Scientist: What surface of the target does this binder cover?

Colleague: A mostly helical stretch of the MarR-type domain of Hpr, a transcriptional regulator from Bacillus licheniformis, where aromatic and aliphatic side chains mix with charged ones. The 74-residue minibinder lays two helices across it. The complexes are computed models, so every structure and binding outcome here is a prediction rather than a measurement.

Scientist: The target sequence is ALLFSQRMAQLSKALWKSIEKDWQQWIKPYDLNINEHHILWIAYQLNGASISEIAKFGVMHVSTAFNFSKKLEERGYLEFSKKLNDKRNTYIQLTPKGEEVFLKILESYDPTRNAVLKGAQPLHQLYGKFPEIVEMMSIIRHIYG

The starting binder is SLKDDIKEIFIFLLGYTMMQETFVLSAKVIIKRHDLGLSKKEKDKIIAILDKRQKKLFKDAKEILKMKDEVDNN

Backbone model:
Amino acid sequence: ALLFSQRMAQLSKALWKSIEKDWQQWIKPYDLNINEHHILWIAYQLNGASISEIAKFGVMHVSTAFNFSKKLEERGYLEFSKKLNDKRNTYIQLTPKGEEVFLKILESYDPTRNAVLKGAQPLHQLYGKFPEIVEMMSIIRHIYG
Amino acid sequence: SLKDDIKEIFIFLLGYTMMQETFVLSAKVIIKRHDLGLSKKEKDKIIAILDKRQKKLFKDAKEILKMKDEVDNN
């Protein structure tokens, strides 16, 4: 059990580094780092989010979430507000400009360059599906052994 | 440590789930904004499949985050 968890953690870290590299290359033309893109993504998916929610979903420190959100606000991509019932939390929403840039980034994504998805490609071509978390765990087990 | 190992696994699973949702969102945007030679009926069918997958991926992401919180707090 302990040895299995150590092997899974090592593989997970290696796979995440590969995903992170592909992610950085994808968003580089938009002058965004991964944290900034995560913030836009989270705000889009939740239709507005607190800094707390951004930190949690984006797996980043609250100070990091706030600082990058301020930078995105300065670029006109999002705006800050406080909800009347939650004075302790700062909330953000995408502006129309921020929503459009986020959709443009999504439109530009090329999944055929993703190394993890290349390993899942036969299932995609056969079924027209992207791999799910369960299928990804199956791929990890085949690679690891 | 075991706790650190489990944390790394959850971070990866959450990131991978978000990547899969990114694929679904990207596909929806491309289908809606570009002429791919698809009929309206074909577009509607594909969008419905993608919508269903998006709902499942979002649910999975929330569950992963909940489990990570439980590990972090125990």

How does the binder mutant Phe23Glu/Asp69Glu fare?

Colleague: Phe23, on helix 1, rests against target Pro111, and Asp69, on helix 2, forms a salt bridge with target Lys56. Computed binding goes up sharply, and this becomes the working design. Glu23 lies against target Tyr109, Glu69 only grazes Lys56, and binder Met67 picks up target Met137. A polar side chain may suit the target loop better than a phenyl ring, though neither swap can take the credit alone.

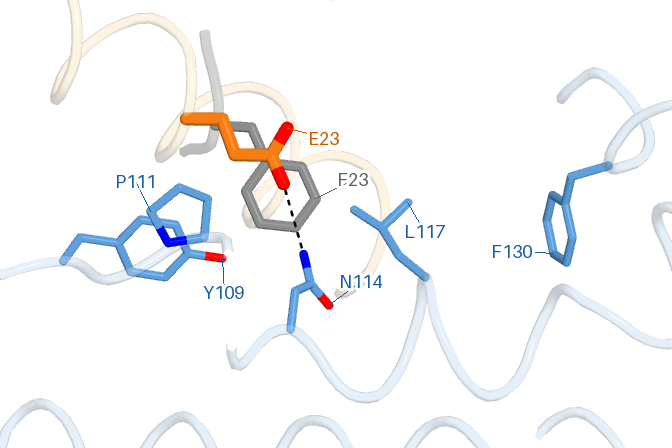
Phe23Glu is shown with the old side chain gray, the new one orange, and target residues including Tyr109 and Pro111 blue. Throughout, dashed lines are the polar contacts of just the one model drawn; some don't hold up in repeat predictions, and the text doesn't count them.

Scientist: From there, what about Glu23Asp/His34Lys?

Colleague: Glu23 touches target Tyr109, while His34, in the binder's loop, hydrogen-bonds to target Glu107. The mutant scores far below the working design. Asp23 makes hydrogen bonds to target Tyr109 and Asn114, but Lys34 finds no lasting partner. Losing the histidine's bond may outweigh the new ones.

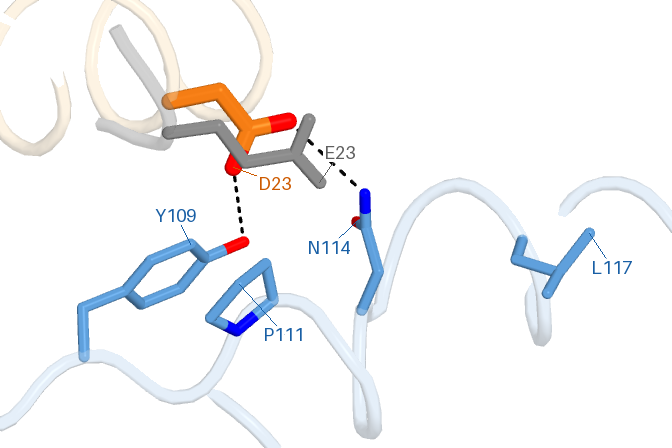
Glu23Asp appears beside target Tyr109, Pro111 and Asn114.

Scientist: And Asp5Ser/Lys62Met?

Colleague: Asp5, early in helix 1, sits against target Ser5 and Ala9, and Lys62, on helix 2, against target Phe57. The pair is predicted to impair binding. Met62 still reaches Phe57, but the binder's new serine merely brushes Ala9. Thinner packing could be responsible, as could the loss of either charge.

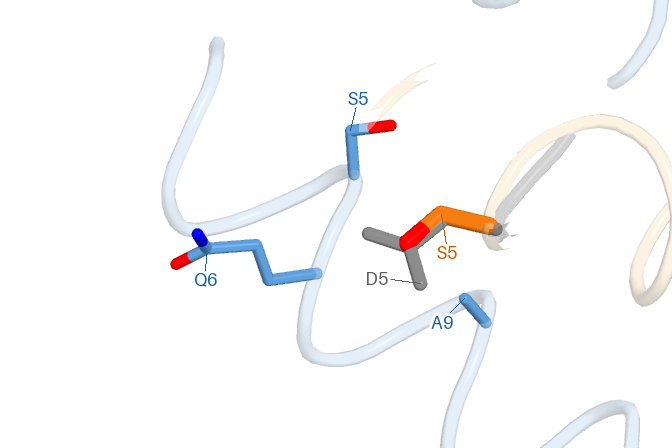
Asp5Ser is drawn with target Ser5, Gln6 and Ala9.

Scientist: What does Gly15Trp do?

Colleague: Gly15, on helix 1, hardly reaches target Trp16 and Ile19. Computed binding stays about level, so glycine remains. The tryptophan nestles against target Trp16, Ile19, Trp23 and Ile34, while binder Ile9 and Phe10 lose target Ile140. New packing may simply be traded for old.

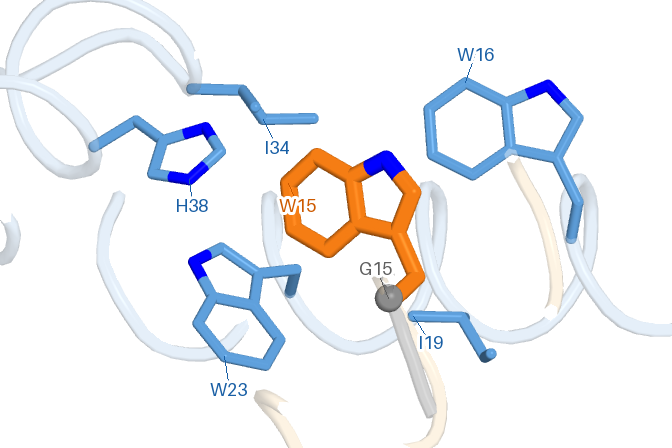
Gly15Trp is seen among target Trp16, Ile19, Trp23 and Ile34.

Scientist: How about Arg33Leu?

Colleague: Arg33, at the end of helix 1, makes salt bridges with target Glu100 and Glu107. The swap brings a large predicted loss. Leucine only skims Glu107, which suggests that this acidic patch needs a long, positively charged partner.

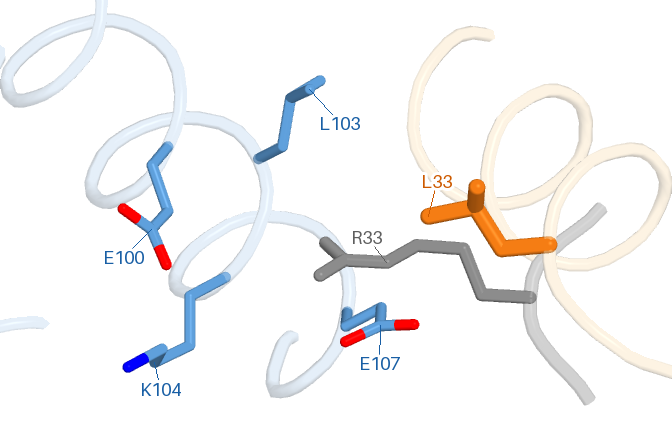
Arg33Leu is shown facing target Glu100, Leu103 and Glu107.

Scientist: What happens with Ser26Val/His34Lys?

Colleague: Ser26, on helix 1, hydrogen-bonds to the backbone of target Leu106 and touches target Tyr109; His34 bonds to target Glu107. Computed binding goes down steeply. Val26 fits against Leu106 and Tyr109 but has no hydroxyl to offer, and Lys34 again goes unpartnered. Either missing hydrogen bond could account for the drop.

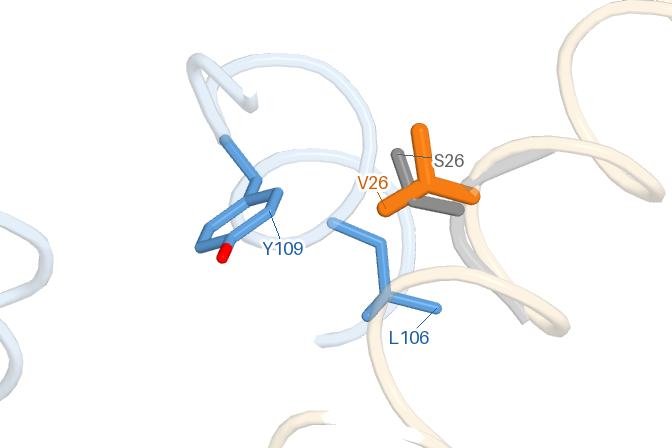
Ser26Val appears next to target Leu106 and Tyr109.

Scientist: And with Ser26Leu/Arg33Glu?

Colleague: The serine has that bond to target Leu106, and the arginine pairs with target Glu100 and Glu107. Replacing both is expected to reduce affinity greatly. Leu26 touches Leu106 without bonding, and Glu33 makes no stable contact. An acid is probably repelled by the target's glutamates, although its share of the loss is uncertain.

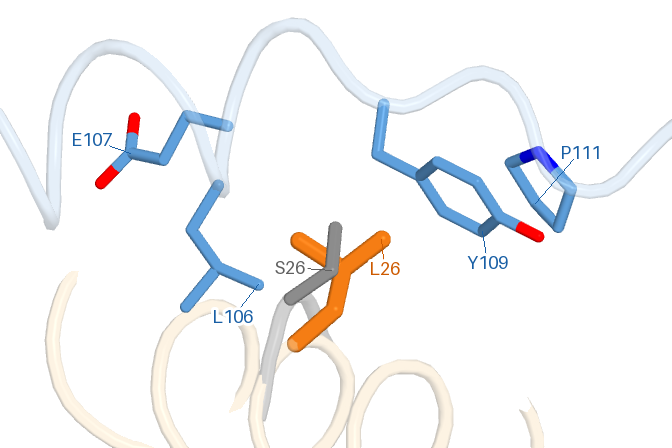
Ser26Leu is drawn alongside target Leu106, Glu107 and Tyr109.

Scientist: What comes of Ala61Met?

Colleague: Ala61, on helix 2, has no consistent contact with the target. The swap is predicted to improve binding and joins the working design. Met61 reaches target Trp41 and Phe57, and binder Thr22 shifts from packing against Trp41 to hydrogen-bonding with it. The flexible, nonpolar side chain likely fills space beside those rings that alanine leaves empty.

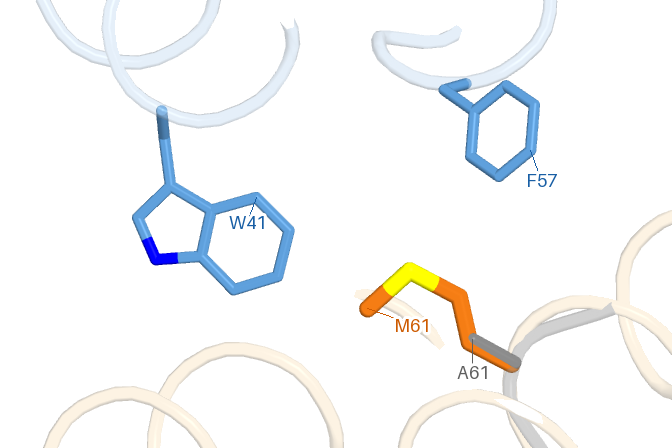
Ala61Met is shown with target Trp41 and Phe57.

Scientist: How does Met18Phe/Ser26Ala compare?

Colleague: Met18, on helix 1, lies among target Trp23, His38 and Trp41, and Ser26 bonds to target Leu106. The predicted loss is large. Phe18 keeps His38 and Trp41 but gives up Trp23, while Ala26 retains packing without the hydrogen bond. Every mutant lacking the serine fares badly, which points to its hydroxyl, but each carries a second swap. Here the rigid phenyl ring may also fit poorly.

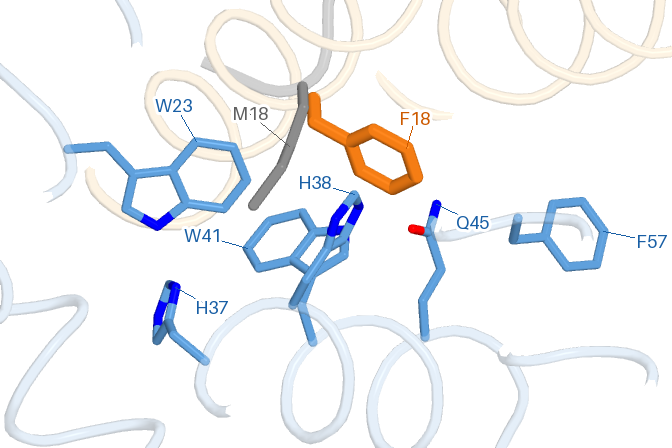
Met18Phe is seen amid target Trp23, His38 and Trp41.

Scientist: What about Phe10Val?

Colleague: Phe10, on helix 1, leans on target Ile140. The mutant scores about the same as the working design and is not kept. Valine loses steady touch with the target, so the ring's contact seems to contribute little.

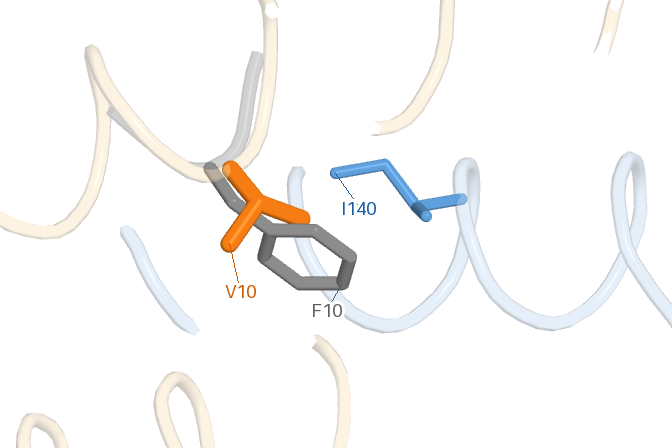
Phe10Val is drawn with target Ile140.

Scientist: And Phe10Leu/Glu69Asp?

Colleague: Phe10 meets target Ile140, while Glu69 now has no regular partner. There is a slight predicted gain, and both swaps are carried forward. Leu10 holds on to Ile140, Asp69 restores the starting salt bridge with target Lys56, and binder Asn74 gains a hydrogen bond to target Tyr144. Those polar links may help, but their effect cannot be separated from the leucine's.

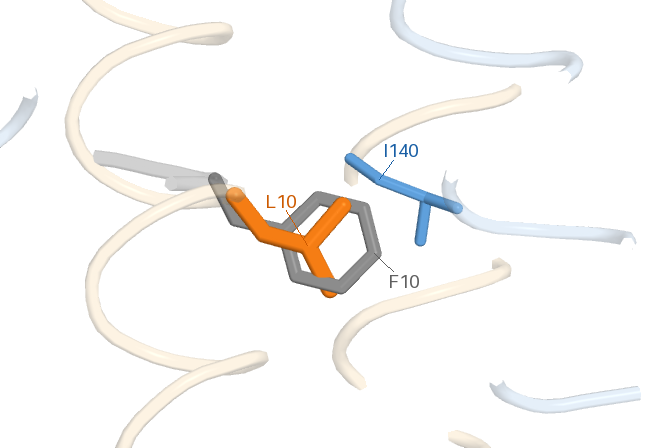
Phe10Leu appears beside target Ile140.

Scientist: Where does Tyr16Trp/Asp60Trp land?

Colleague: Tyr16, on helix 1, contacts target Val116 and Ile133, and Asp60, on helix 2, just grazes target Ile133 and Met137. Predicted binding hardly moves, so the working design stands. The tryptophan at 16 adds target Ile19 and Leu117, and the one at 60 covers target Ile133 and Val134. However, salt bridges from binder Arg33 to target Glu100 and from binder Glu63 to target Arg141 disappear, perhaps cancelling the extra packing.

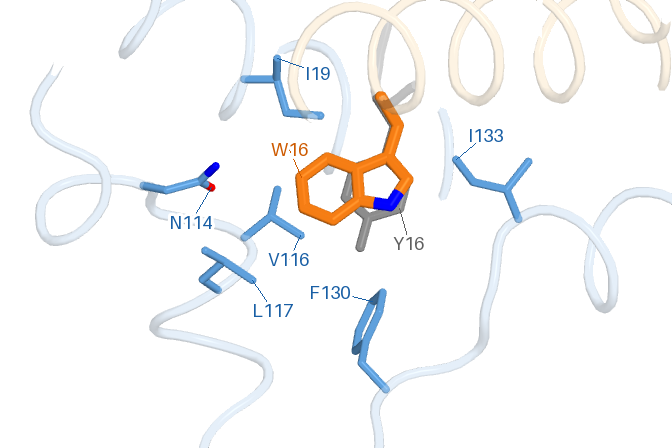
Tyr16Trp is shown among target Ile19, Val116, Leu117 and Ile133.

Scientist: What does Gln54Glu/Asp69Glu do?

Colleague: On helix 2, Gln54 hydrogen-bonds to target Gln45 and Asp69 pairs with target Lys56. Expected affinity is essentially unchanged, and neither swap is adopted. The glutamates preserve both interactions, which probably explains the tie. Glu69 reaches Lys56 this time, so that pairing seems to depend on its surroundings.

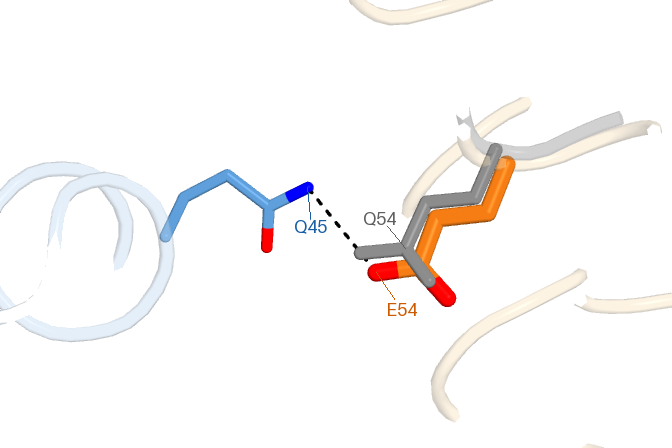
Gln54Glu is drawn opposite target Gln45.

Scientist: How about Ile9Leu/Gln20Ala?

Colleague: Both are on helix 1, where Ile9 sits against target Met8, Ala9 and Ile140, and Gln20 scarcely meets target Ile133. Computed binding holds roughly steady, leaving the working design as it is. Leu9 keeps the same partners and Ala20 has none. A similar nonpolar shape apparently serves at 9, and glutamine has little to lose at 20.

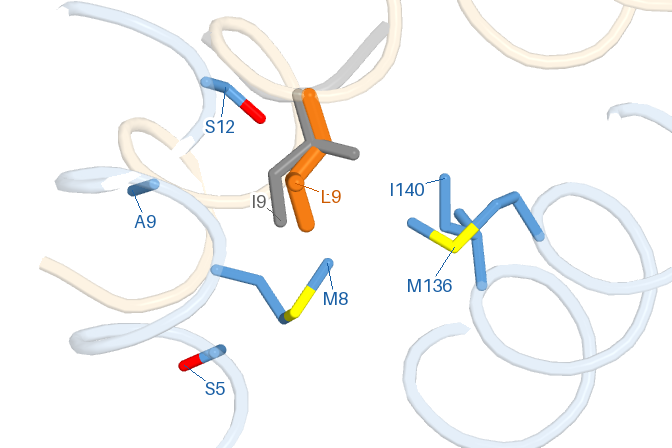
Ile9Leu appears with target Met8, Ala9 and Ile140.

Scientist: And Gln20Glu/His34Tyr?

Colleague: Gln20 is at the fringe of target Ile133, and His34 bonds to target Glu107. The mutant scores about level and is set aside. Glu20 stays marginal, while Tyr34 both hydrogen-bonds to Glu107 and rests against it. Taken with the lysine mutants, this suggests that a hydrogen-bonding ring suits position 34 better than a flexible positive charge.

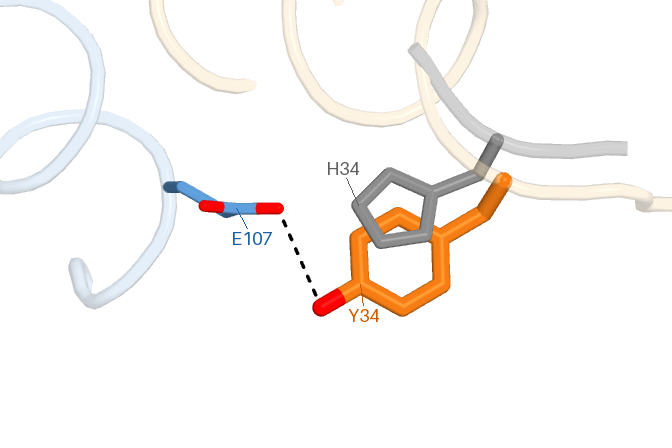
His34Tyr is shown next to target Glu107.

Scientist: What happens with Glu8Tyr?

Colleague: Glu8, on helix 1, touches target Ala9 and Lys13. No appreciable change in binding is predicted, and glutamate stays. Tyrosine keeps only the contact with Lys13, so a negative charge seems dispensable here.

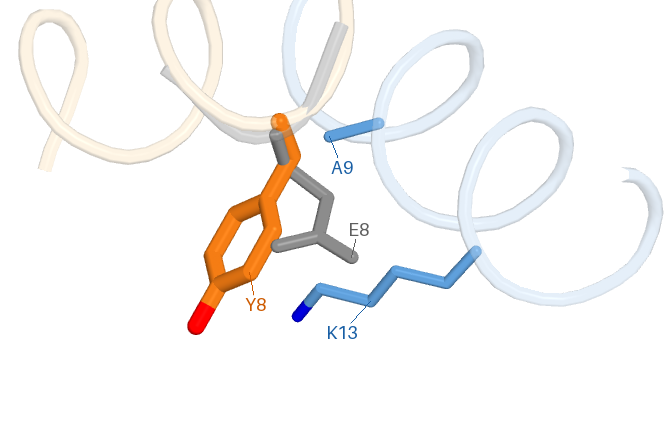
Glu8Tyr is drawn near target Ala9 and Lys13.

Scientist: Which design comes out best overall?

Colleague: The working design with Phe10Leu/Phe23Glu/Ala61Met, with position 69 back at its original aspartate. Its predicted binding is far above the start's, and its sequence is SLKDDIKEILIFLLGYTMMQETEVLSAKVIIKRHDLGLSKKEKDKIIAILDKRQKKLFKDMKEILKMKDEVDNN

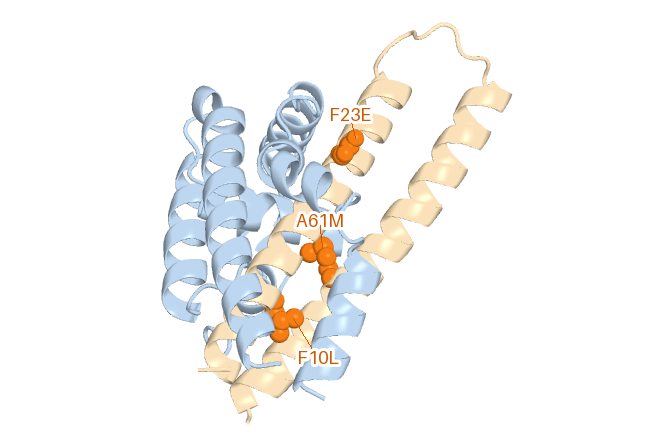
The whole final complex is shown with the target pale blue, the binder pale orange, and side chains that differ from the start as orange spheres.

Scientist: So what does this target want from a binder?

Colleague: The predictions favor a set of polar contacts late in helix 1 and in the loop: arginine at 33 for target Glu100 and Glu107, serine at 26 for the backbone of target Leu106, histidine or tyrosine at 34 for target Glu107, and glutamate at 23 beside target Tyr109. Of these, only the arginine is supported by a single swap.

They also favor methionine at 61, and possibly at 18, against the aromatic patch around target Trp41. Isoleucine or leucine serves at 9, and an acid at 69 can pair with target Lys56. Positions 8, 10 and 20 appear tolerant.

The models argue against leucine or an acid at 33 and, less certainly, against lysine at 34 or a nonpolar residue at 26. Tryptophans at 15, 16 and 60 add contacts with no predicted gain, so extra bulk looks less valuable than keeping the polar pairings intact.